# Designing a minibinder against a STAS/SEC14 domain

The target is a STAS/SEC14 domain-containing protein from an unclassified Hymenobacter, and the sequence used here may be just one domain of it. The binding site is largely helical, with hydrophobic patches and a few charged side chains.

The target sequence: MEELRCLLNSPGLRVSYDVPNSWLYAQWRGTHDAASIKMHADGIATCLAAQPCSKILSDHSELTSSWYGMAPWISGHYFDRLATLGVAYFAWVHTAGYHDRVTIERACFLLDCPVVAIFSDVASAYDWLQRCPGKNSRLGWAQQKASPIA

The starting binder, 77 residues long: GKKYEIRAKLNKEKKILTISGKPNNGLTDEQEQFDIEVALQFIDYFFKKIPGIKFNLDESLTPEVRKIYEERIEKLR

Predicted starting complex, target first:
């Protein structure tokens, strides 16, 4: 039985749908500049359009570059877009480094939606997401997607 | 004396960016300065992104930090 369904796979980003948990698992890798970050974020949005869900586990632990200077874009565009696409809970697994962590932390908490939590490891992020309201707004999503809309 | 984390919160409906301070004496001078700079990035970005945005500089900000943000906001206008 396939537990992860690959939706996007590039050198800088792999996005999989976690079938048992009904969430996206995004694994960021390597070196990105601002343009690459924005392009791959568009890829995540495309994955959400194809496979709607309300939870994302975003693993940044293997990045070799900094997102410094991206804080306003993360909150003002990226998270706003994710929230519009139905994301309610977002787990961020960070790289080490005070400046990167604080940059992301301030961006993540600027808005109320999605609800963001920051972790130093995937296992903690995974556990937290499982404890979030677990239906992914599934009742609403299922009514829009799987059931005939009356 | 005291050191402060700088927190920002955006109310998109009212178009208000609120900037406040939270005491944290565990910060180094460098960390405090970095926090101040991140909030400046928010001011610059949202001034351009949200026409008519208002900036609410909370009373929890020290006079020195408040002046930094007041000067940046005036320069943008």
């Amino acid at each position: 039985m396939e537990e992860l369904r690959c939706l996007l796979n590039s050198p800088g980003l792999r996005v999989s749908y976690d079938v048992p948990n009904s969430w996206l698992y995004a694994q960021w890798r390597g070196t990105h500049d601002a343009a690459s970050i924005k392009m791959h974020a568009d890829g995540i949005a495309t994955c959400l359009a194809a496979q709607p869900c309300s939870k994302i586990l975003s693993d940044h632990s293997e990045l070799t570059s900094s997102w410094y200077g991206m804080a306003p874009w993360i909150s003002g565009h990226y998270f706003d877009r994710l929230a519009t696409l139905g994301v309610a809970y977002f787990a961020w697994v960070h790289t080490a480094g005070y400046h990167d962590r604080v940059t992301i932390e301030r961006a993540c908490f600027l808005l109320d939606c999605p609800v963001v939590a920051i972790f130093s490891d995937v296992a903690s992020a995974y556990d937290w997401l499982q404890r979030c309201p677990g239906k992914n707004s599934r009742l609403g999503w299922a009514q829009q997607k799987a059931s005939p809309i009356a | 004396g005291k050191k402060y984390e700088i927190r920002a919160k955006l109310n998109k409906e009212k178009k208000i960016l609120t900037i406040s301070g939270k005491p944290n004496n565990g910060l180094t001078d460098e960390q405090e300065q970095f926090d101040i700079e991140v909030a400046l990035q928010f001011i610059d970005y949202f001034f351009k992104k949200i026409p008519g945005i208002k900036f609410n500089l909370d009373e929890s900000l020290t006079p020195e930090v408040r002046k930094i943000y007041e000067e940046r906001i005036e320069k943008l206008r």

All structures and binding outcomes here come from computation, and none has been measured.

The site spans two stretches of the target, Y68 to D80 and Y98 to D112. The binder lays its first strand along R106 to D112, while its first helix reaches from Y98 across to P72 and W73. Each step changes the incumbent, the best design so far, and is judged against it. Every residue named below with a number of 68 or higher belongs to the target, and the rest belong to the binder.

## The first helix and the strand beside it

Is L27M+Y45L an improvement over the starting design? The binder's L27, in a loop, grazes the target's Y98, and Y45, on the first helix, rests against P72 and W73. No, it is predicted to be a step backward. The variant has no reliable modelled position on the target. Losing an aromatic ring beside proline and tryptophan is a plausible cause, though the two changes cannot be separated.

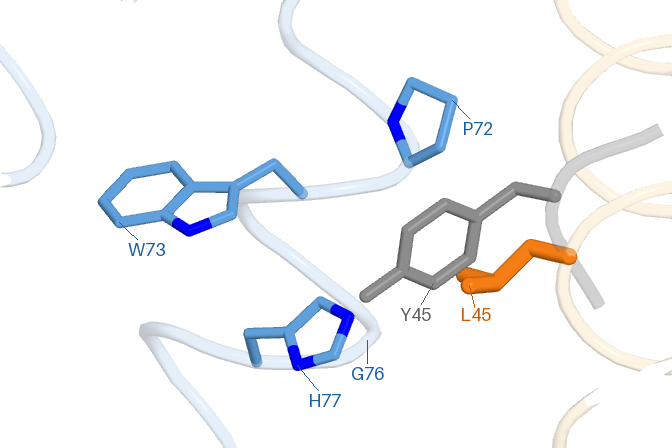
Y45L beside the target's P72, W73, G76 and H77, with the old side chain in gray, the new one in orange and target residues in blue. Throughout, dashed lines are the polar contacts of just the one model drawn; the description keeps to bonds found in a majority of the models.

Is D35T neutral for binding? D35, on the first helix, forms a salt bridge with the target's R106. Yes, the prediction is about the same. Threonine only brushes V102, but the binder's E5 now pairs with R106, which may make up for the lost bridge. The incumbent keeps D35.

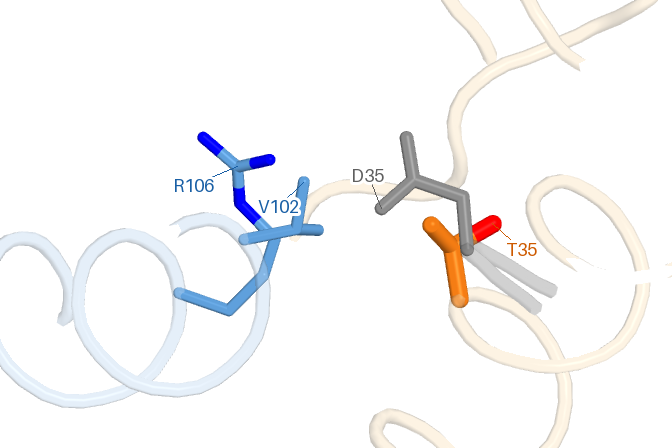
D35T with the target's V102 and R106.

Would I6Y make the binder hold on more firmly? I6, on the first strand, hydrogen-bonds to the target's R106 through its backbone. Yes, a firmer hold is predicted, and this becomes the incumbent. Y6 keeps that bond, while E5 gains a salt bridge to R106 and L27 settles against Y98. The ring adds no contact of its own, so its effect may be indirect, perhaps through how the strand sits.

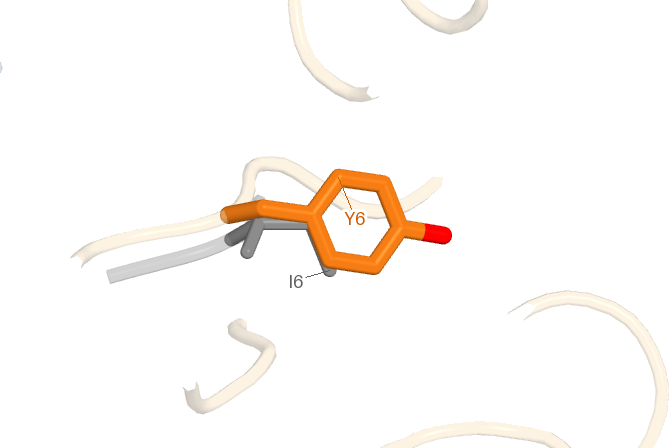
I6Y, with no target residue close enough to be drawn.

Does G1M+Q31E+Q41E improve on the incumbent? G1 has no steady partner, while on the helix Q31 lies against the target's Y98 and Q41 against G69 and P72. No, predicted binding falls sharply. M1 stays unengaged, E31 keeps Y98, and E41 keeps only P72. Elsewhere K9 loses its hydrogen bond to the F109 backbone and K12 leaves L111. The new acids may be costly to bury against uncharged surface, but neither is tested alone.

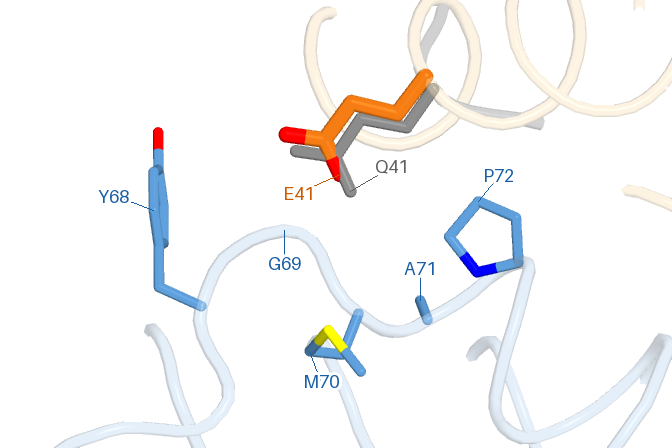
Q41E beside the target's Y68, G69, M70, A71 and P72.

Is Y45L+K49S a neutral change? Y45 covers the target's P72 and W73, and K49, a helical turn later, just reaches H77. No, it is predicted to be strongly detrimental. Once more the binder cannot be placed with confidence. Both variants carrying Y45L behave this way, which suggests the ring is an anchor, although each includes a second change.

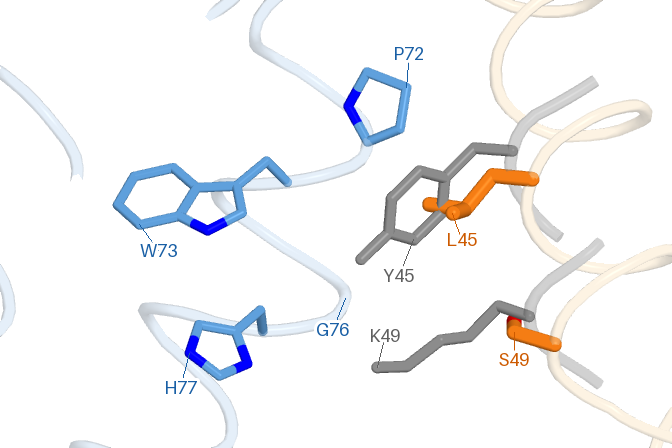
Y45L+K49S near the target's P72, W73, G76 and H77.

## Along the strand, from R106 to D112

Would E5T tighten the grip? E5, on the strand, forms a salt bridge with the target's R106. No, the expected grip is weaker. Threonine is short and uncharged and hardly reaches the arginine. Since this change comes alone, it is good evidence that the charge pair contributes.

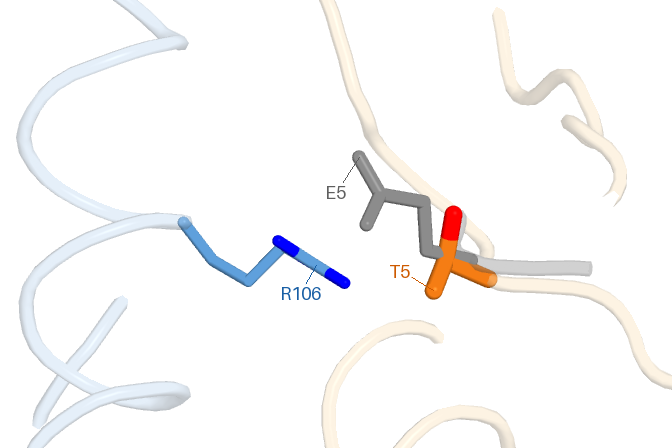
E5T next to the target's R106.

Is A8V+L17M+D35R an improvement? A8 lightly touches the target's F109 and L110, L17 on the second strand grazes L110, and D35 pairs with R106. No, it is a large predicted step backward. V8 only brushes L110, and M17 loses touch. R35 hydrogen-bonds to Y98 and leans on V102, but it puts a positive charge beside R106. That repulsion is a likely contributor, and K9 also loses its bonds to F109 and D112.

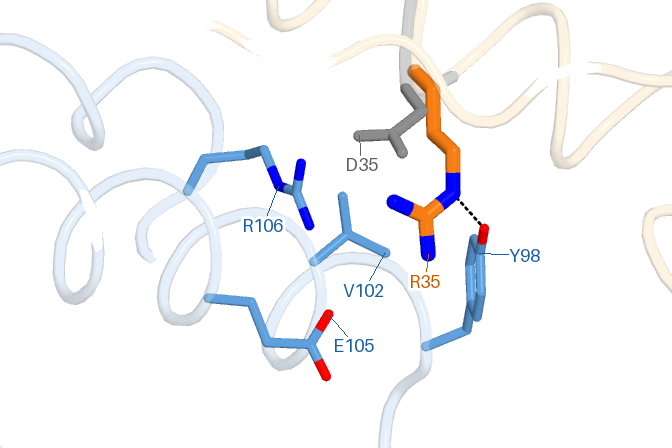
D35R among the target's Y98, V102, E105 and R106.

Is K12Y neutral? K12, in the loop after the strand, forms a salt bridge with the target's D80 and lies against L111. No, modelled binding is far worse. Tyrosine makes no lasting contact. Lysine probably suits this spot because it does two jobs, offering its hydrocarbon stem to the leucine and its charged tip to the aspartate.

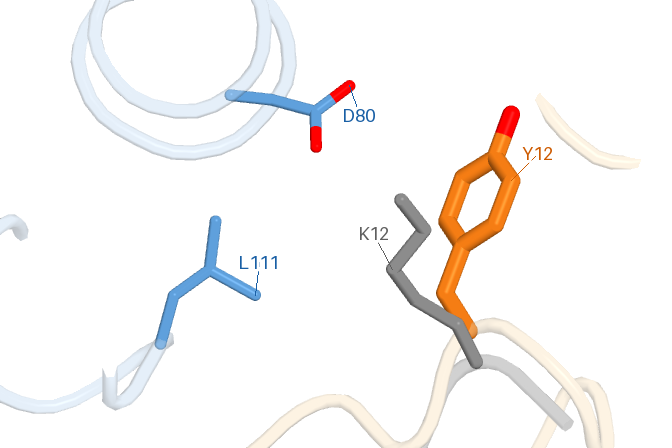
K12Y with the target's D80 and L111.

Would R7Y+G21A+R66K give a firmer hold? R7 rests on the target's R106 and F109, with its charge close to that of R106, while G21 on the second strand and R66 on the second helix have no steady target contact. Yes, the computed hold is firmer, and all three changes join the incumbent. Y7 touches the same residues without the repulsion, and K9 now also rests on F109. Relief of the charge clash is the natural reading, though A21 and K66, still out of contact, could help through the fold.

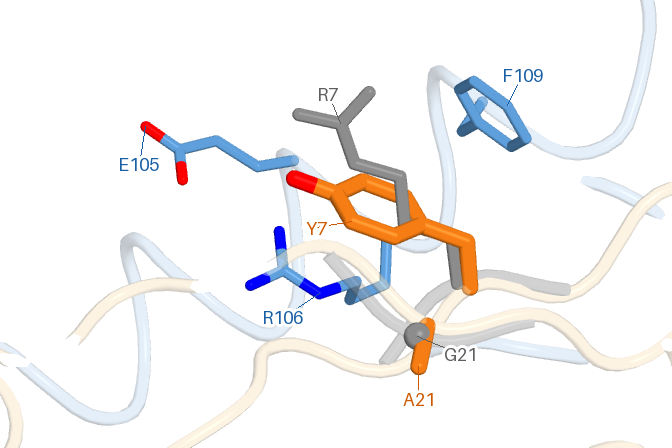
R7Y+G21A, with the target's E105, R106 and F109.

## The helix against P72, G76 and L110

Does D35E+E37V+F42Y improve binding? D35 pairs with the target's R106, E37 has no steady partner, and F42 nestles among A71, P72, R106 and L110. No, the prediction is worse. Yet E35 keeps the salt bridge and adds a hydrogen bond to Y98, and V37 grazes Y68. Y42 keeps its neighbours and hydrogen-bonds to S75 and the backbones of A71, R106 and A107. These contacts do not explain the decline, although burying a hydroxyl can cost more than its bonds repay.

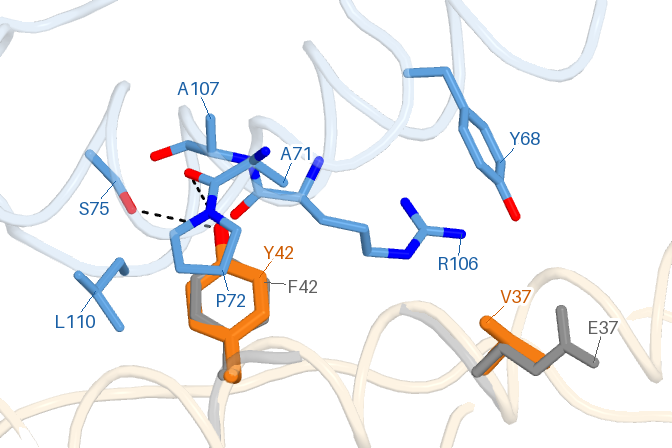
F42Y+E37V beside the target's Y68, A71, P72, S75, R106 and L110.

Is D29E+F46Y+K48E neutral? Of these helix residues, only F46 touches the target steadily, at G76 and L110. Yes, it is predicted to be neutral, so the incumbent stands. E29 and E48 remain unengaged, and Y46 only skims P72, S75 and G76. On the strand, K9 trades its bonds to F109 and D112 for contact with L110, and L10 loses its backbone bond to L110. D35 gains a hydrogen bond to Y98, so gains and losses may balance.

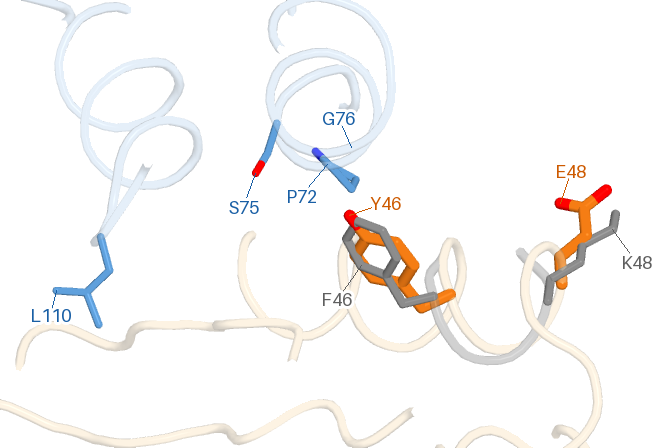
F46Y+K48E, with the target's P72, S75, G76 and L110.

Would F46Y alone hold more firmly? Again the starting point is F46 against the target's G76 and L110. No, the predicted hold is about as firm as before, and F46 stays. The same rearrangement appears, so the tyrosine is enough to cause it. The strand evidently has another, comparable way to sit.

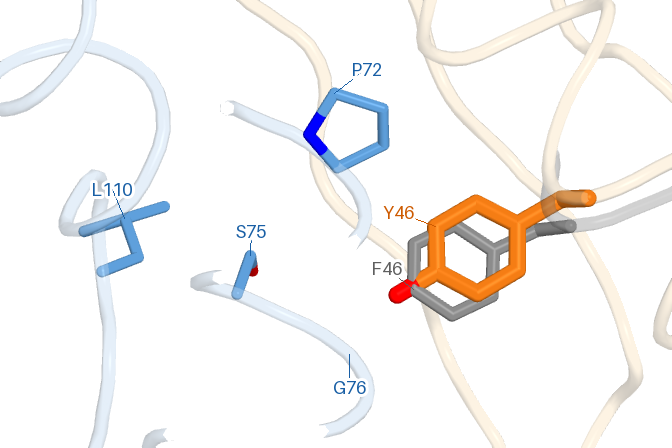
F46Y near the target's P72, S75, G76 and L110.

## Around Y98 and R106

Is Y7R+L27K+K49R an improvement? Y7 lies on the target's R106 and F109, L27 rests against Y98, and K49 grazes H77. No, it is predicted to be much worse. R7 keeps F109 and K27 hydrogen-bonds to Y98, but both bring positive charge near R106, while R49 makes no steady contact. Repulsion is the likely reason, consistent with the gain when arginine left position 7.

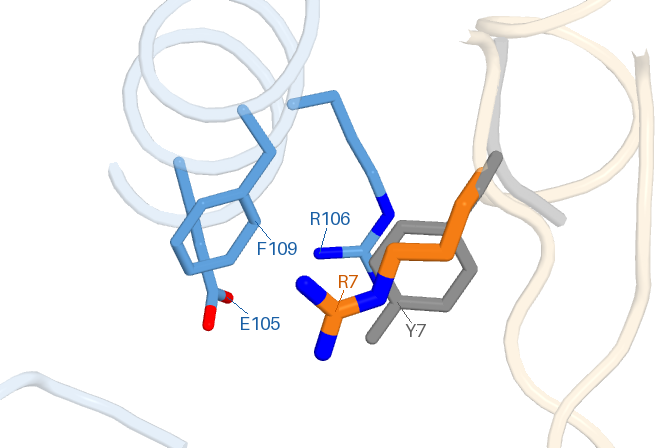
Y7R beside the target's E105, R106 and F109.

Is F34W+F46R neutral? F34 sits against the target's Y68, H99 and V102, and F46 against G76 and L110. No, the modelled loss is large. W34 keeps those partners and also touches Y98, while R46 merely skims S75 and G76. The strand loses the same bonds as it does with F46Y, so that alone is unlikely to be the cause. A charge in a hydrophobic spot, or an oversized ring at position 34, could be responsible.

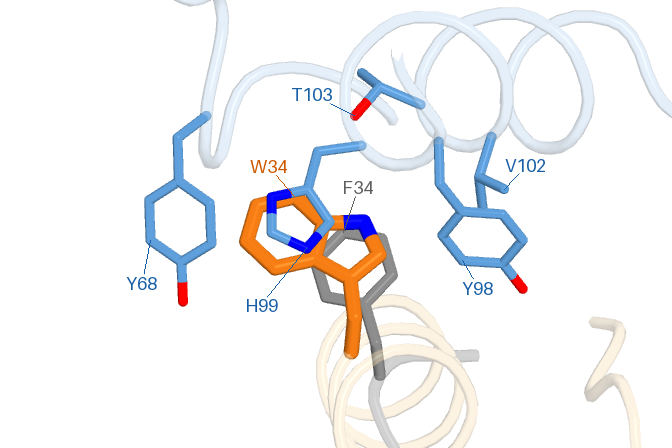
F34W among the target's Y68, Y98, H99, V102 and T103.

Would D29E alone strengthen the hold? D29, early in the first helix, has no steady contact with the target. No, the expected hold is about the same, and the incumbent stays. E29 is equally unengaged, as one might expect when one acid replaces another away from the interface.

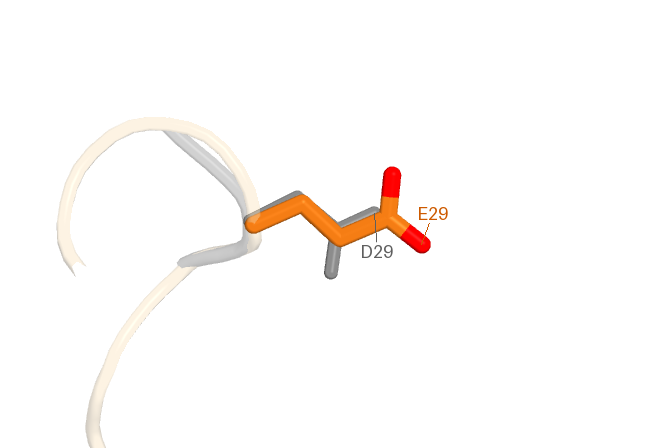
D29E, with no target residue near enough to be shown.

Does Y6F+D35Q improve on the incumbent? Y6 hydrogen-bonds to the target's R106 through its backbone, and D35 forms a salt bridge with the same arginine. Yes, it is a predicted improvement and becomes the incumbent. F6 keeps the backbone bond, Q35 hydrogen-bonds to both Y98 and R106, and E37 gains a hydrogen bond to Y68. Glutamine may suit a spot where E5 already supplies the countercharge. However, E35 reached the same partners in a variant that fared worse, and F6 may deserve some or all of the credit.

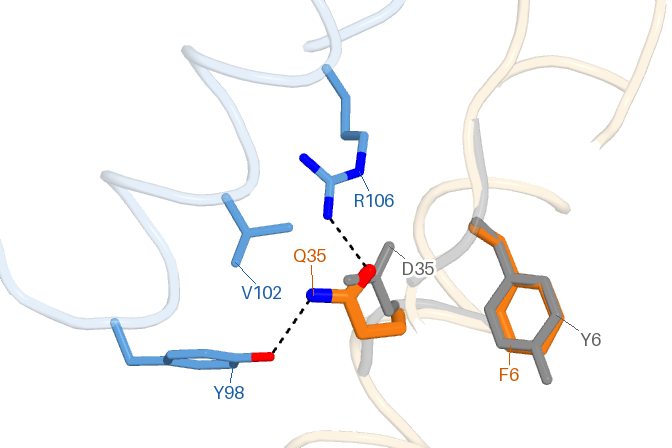
D35Q+Y6F, with the target's Y98, V102 and R106.

Is A8K+L27I neutral? A8 lightly touches the target's F109 and L110, and L27 rests on Y98. No, it is predicted to be detrimental. K8 hydrogen-bonds to the R106 backbone, but F6 loses its bond to R106, and both Y7 and K9 give up contacts with F109. I27 leaves Y98. The long lysine may displace the strand, and new helix contacts with D100 and T103 apparently do not compensate.

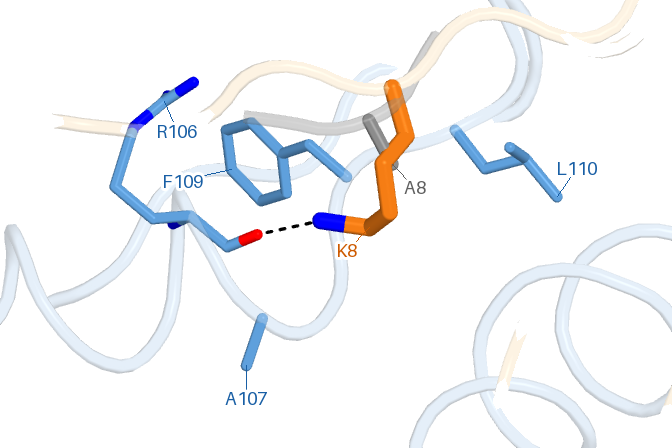
A8K beside the target's R106, A107, F109 and L110.

## What this target wants

The best design carries I6F+R7Y+G21A+D35Q+R66K relative to the start. It is predicted to bind far better, and its interface is modelled with confidence.

Its sequence: GKKYEFYAKLNKEKKILTISAKPNNGLTDEQEQFQIEVALQFIDYFFKKIPGIKFNLDESLTPEVKKIYEERIEKLR

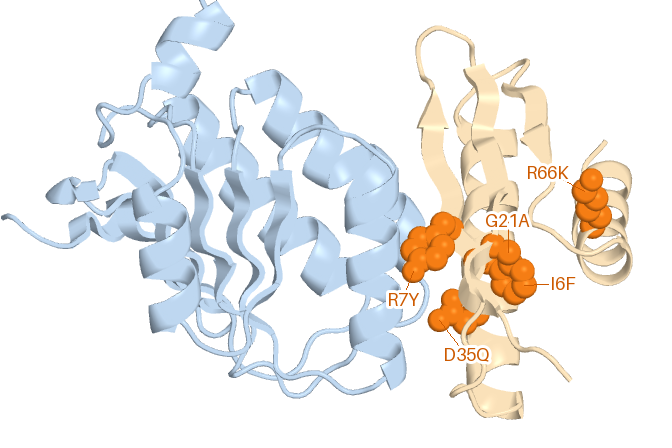
The whole final complex, with the target in pale blue, the binder in pale orange and side chains that differ from the start as orange spheres.

The predictions favor a binder built around the target's R106, with an acid at position 5, an uncharged aromatic at 7 and a hydrogen-bonding glutamine at 35, where a salt bridge appears dispensable. Along the strand they favor an aromatic at 6, a small residue at 8 and lysine at 12 for the target's D80 and L111. In the best design, K9 also pairs with D112 and L10 lies against L110 and L111.

On the helix, they favor keeping rings: F34 by the target's Y68 and H99, F42 between P72 and L110, Y45 on P72 and W73, and phenylalanine or tyrosine at 46. L27, just before the helix, covers Y98.

The main thing to avoid is positive charge near R106, at binder positions 7, 27 or 35. Acids at 31 and 41, arginine at 46 and leucine at 45 also look unfavorable, though all of these warnings rest on changes made in combination.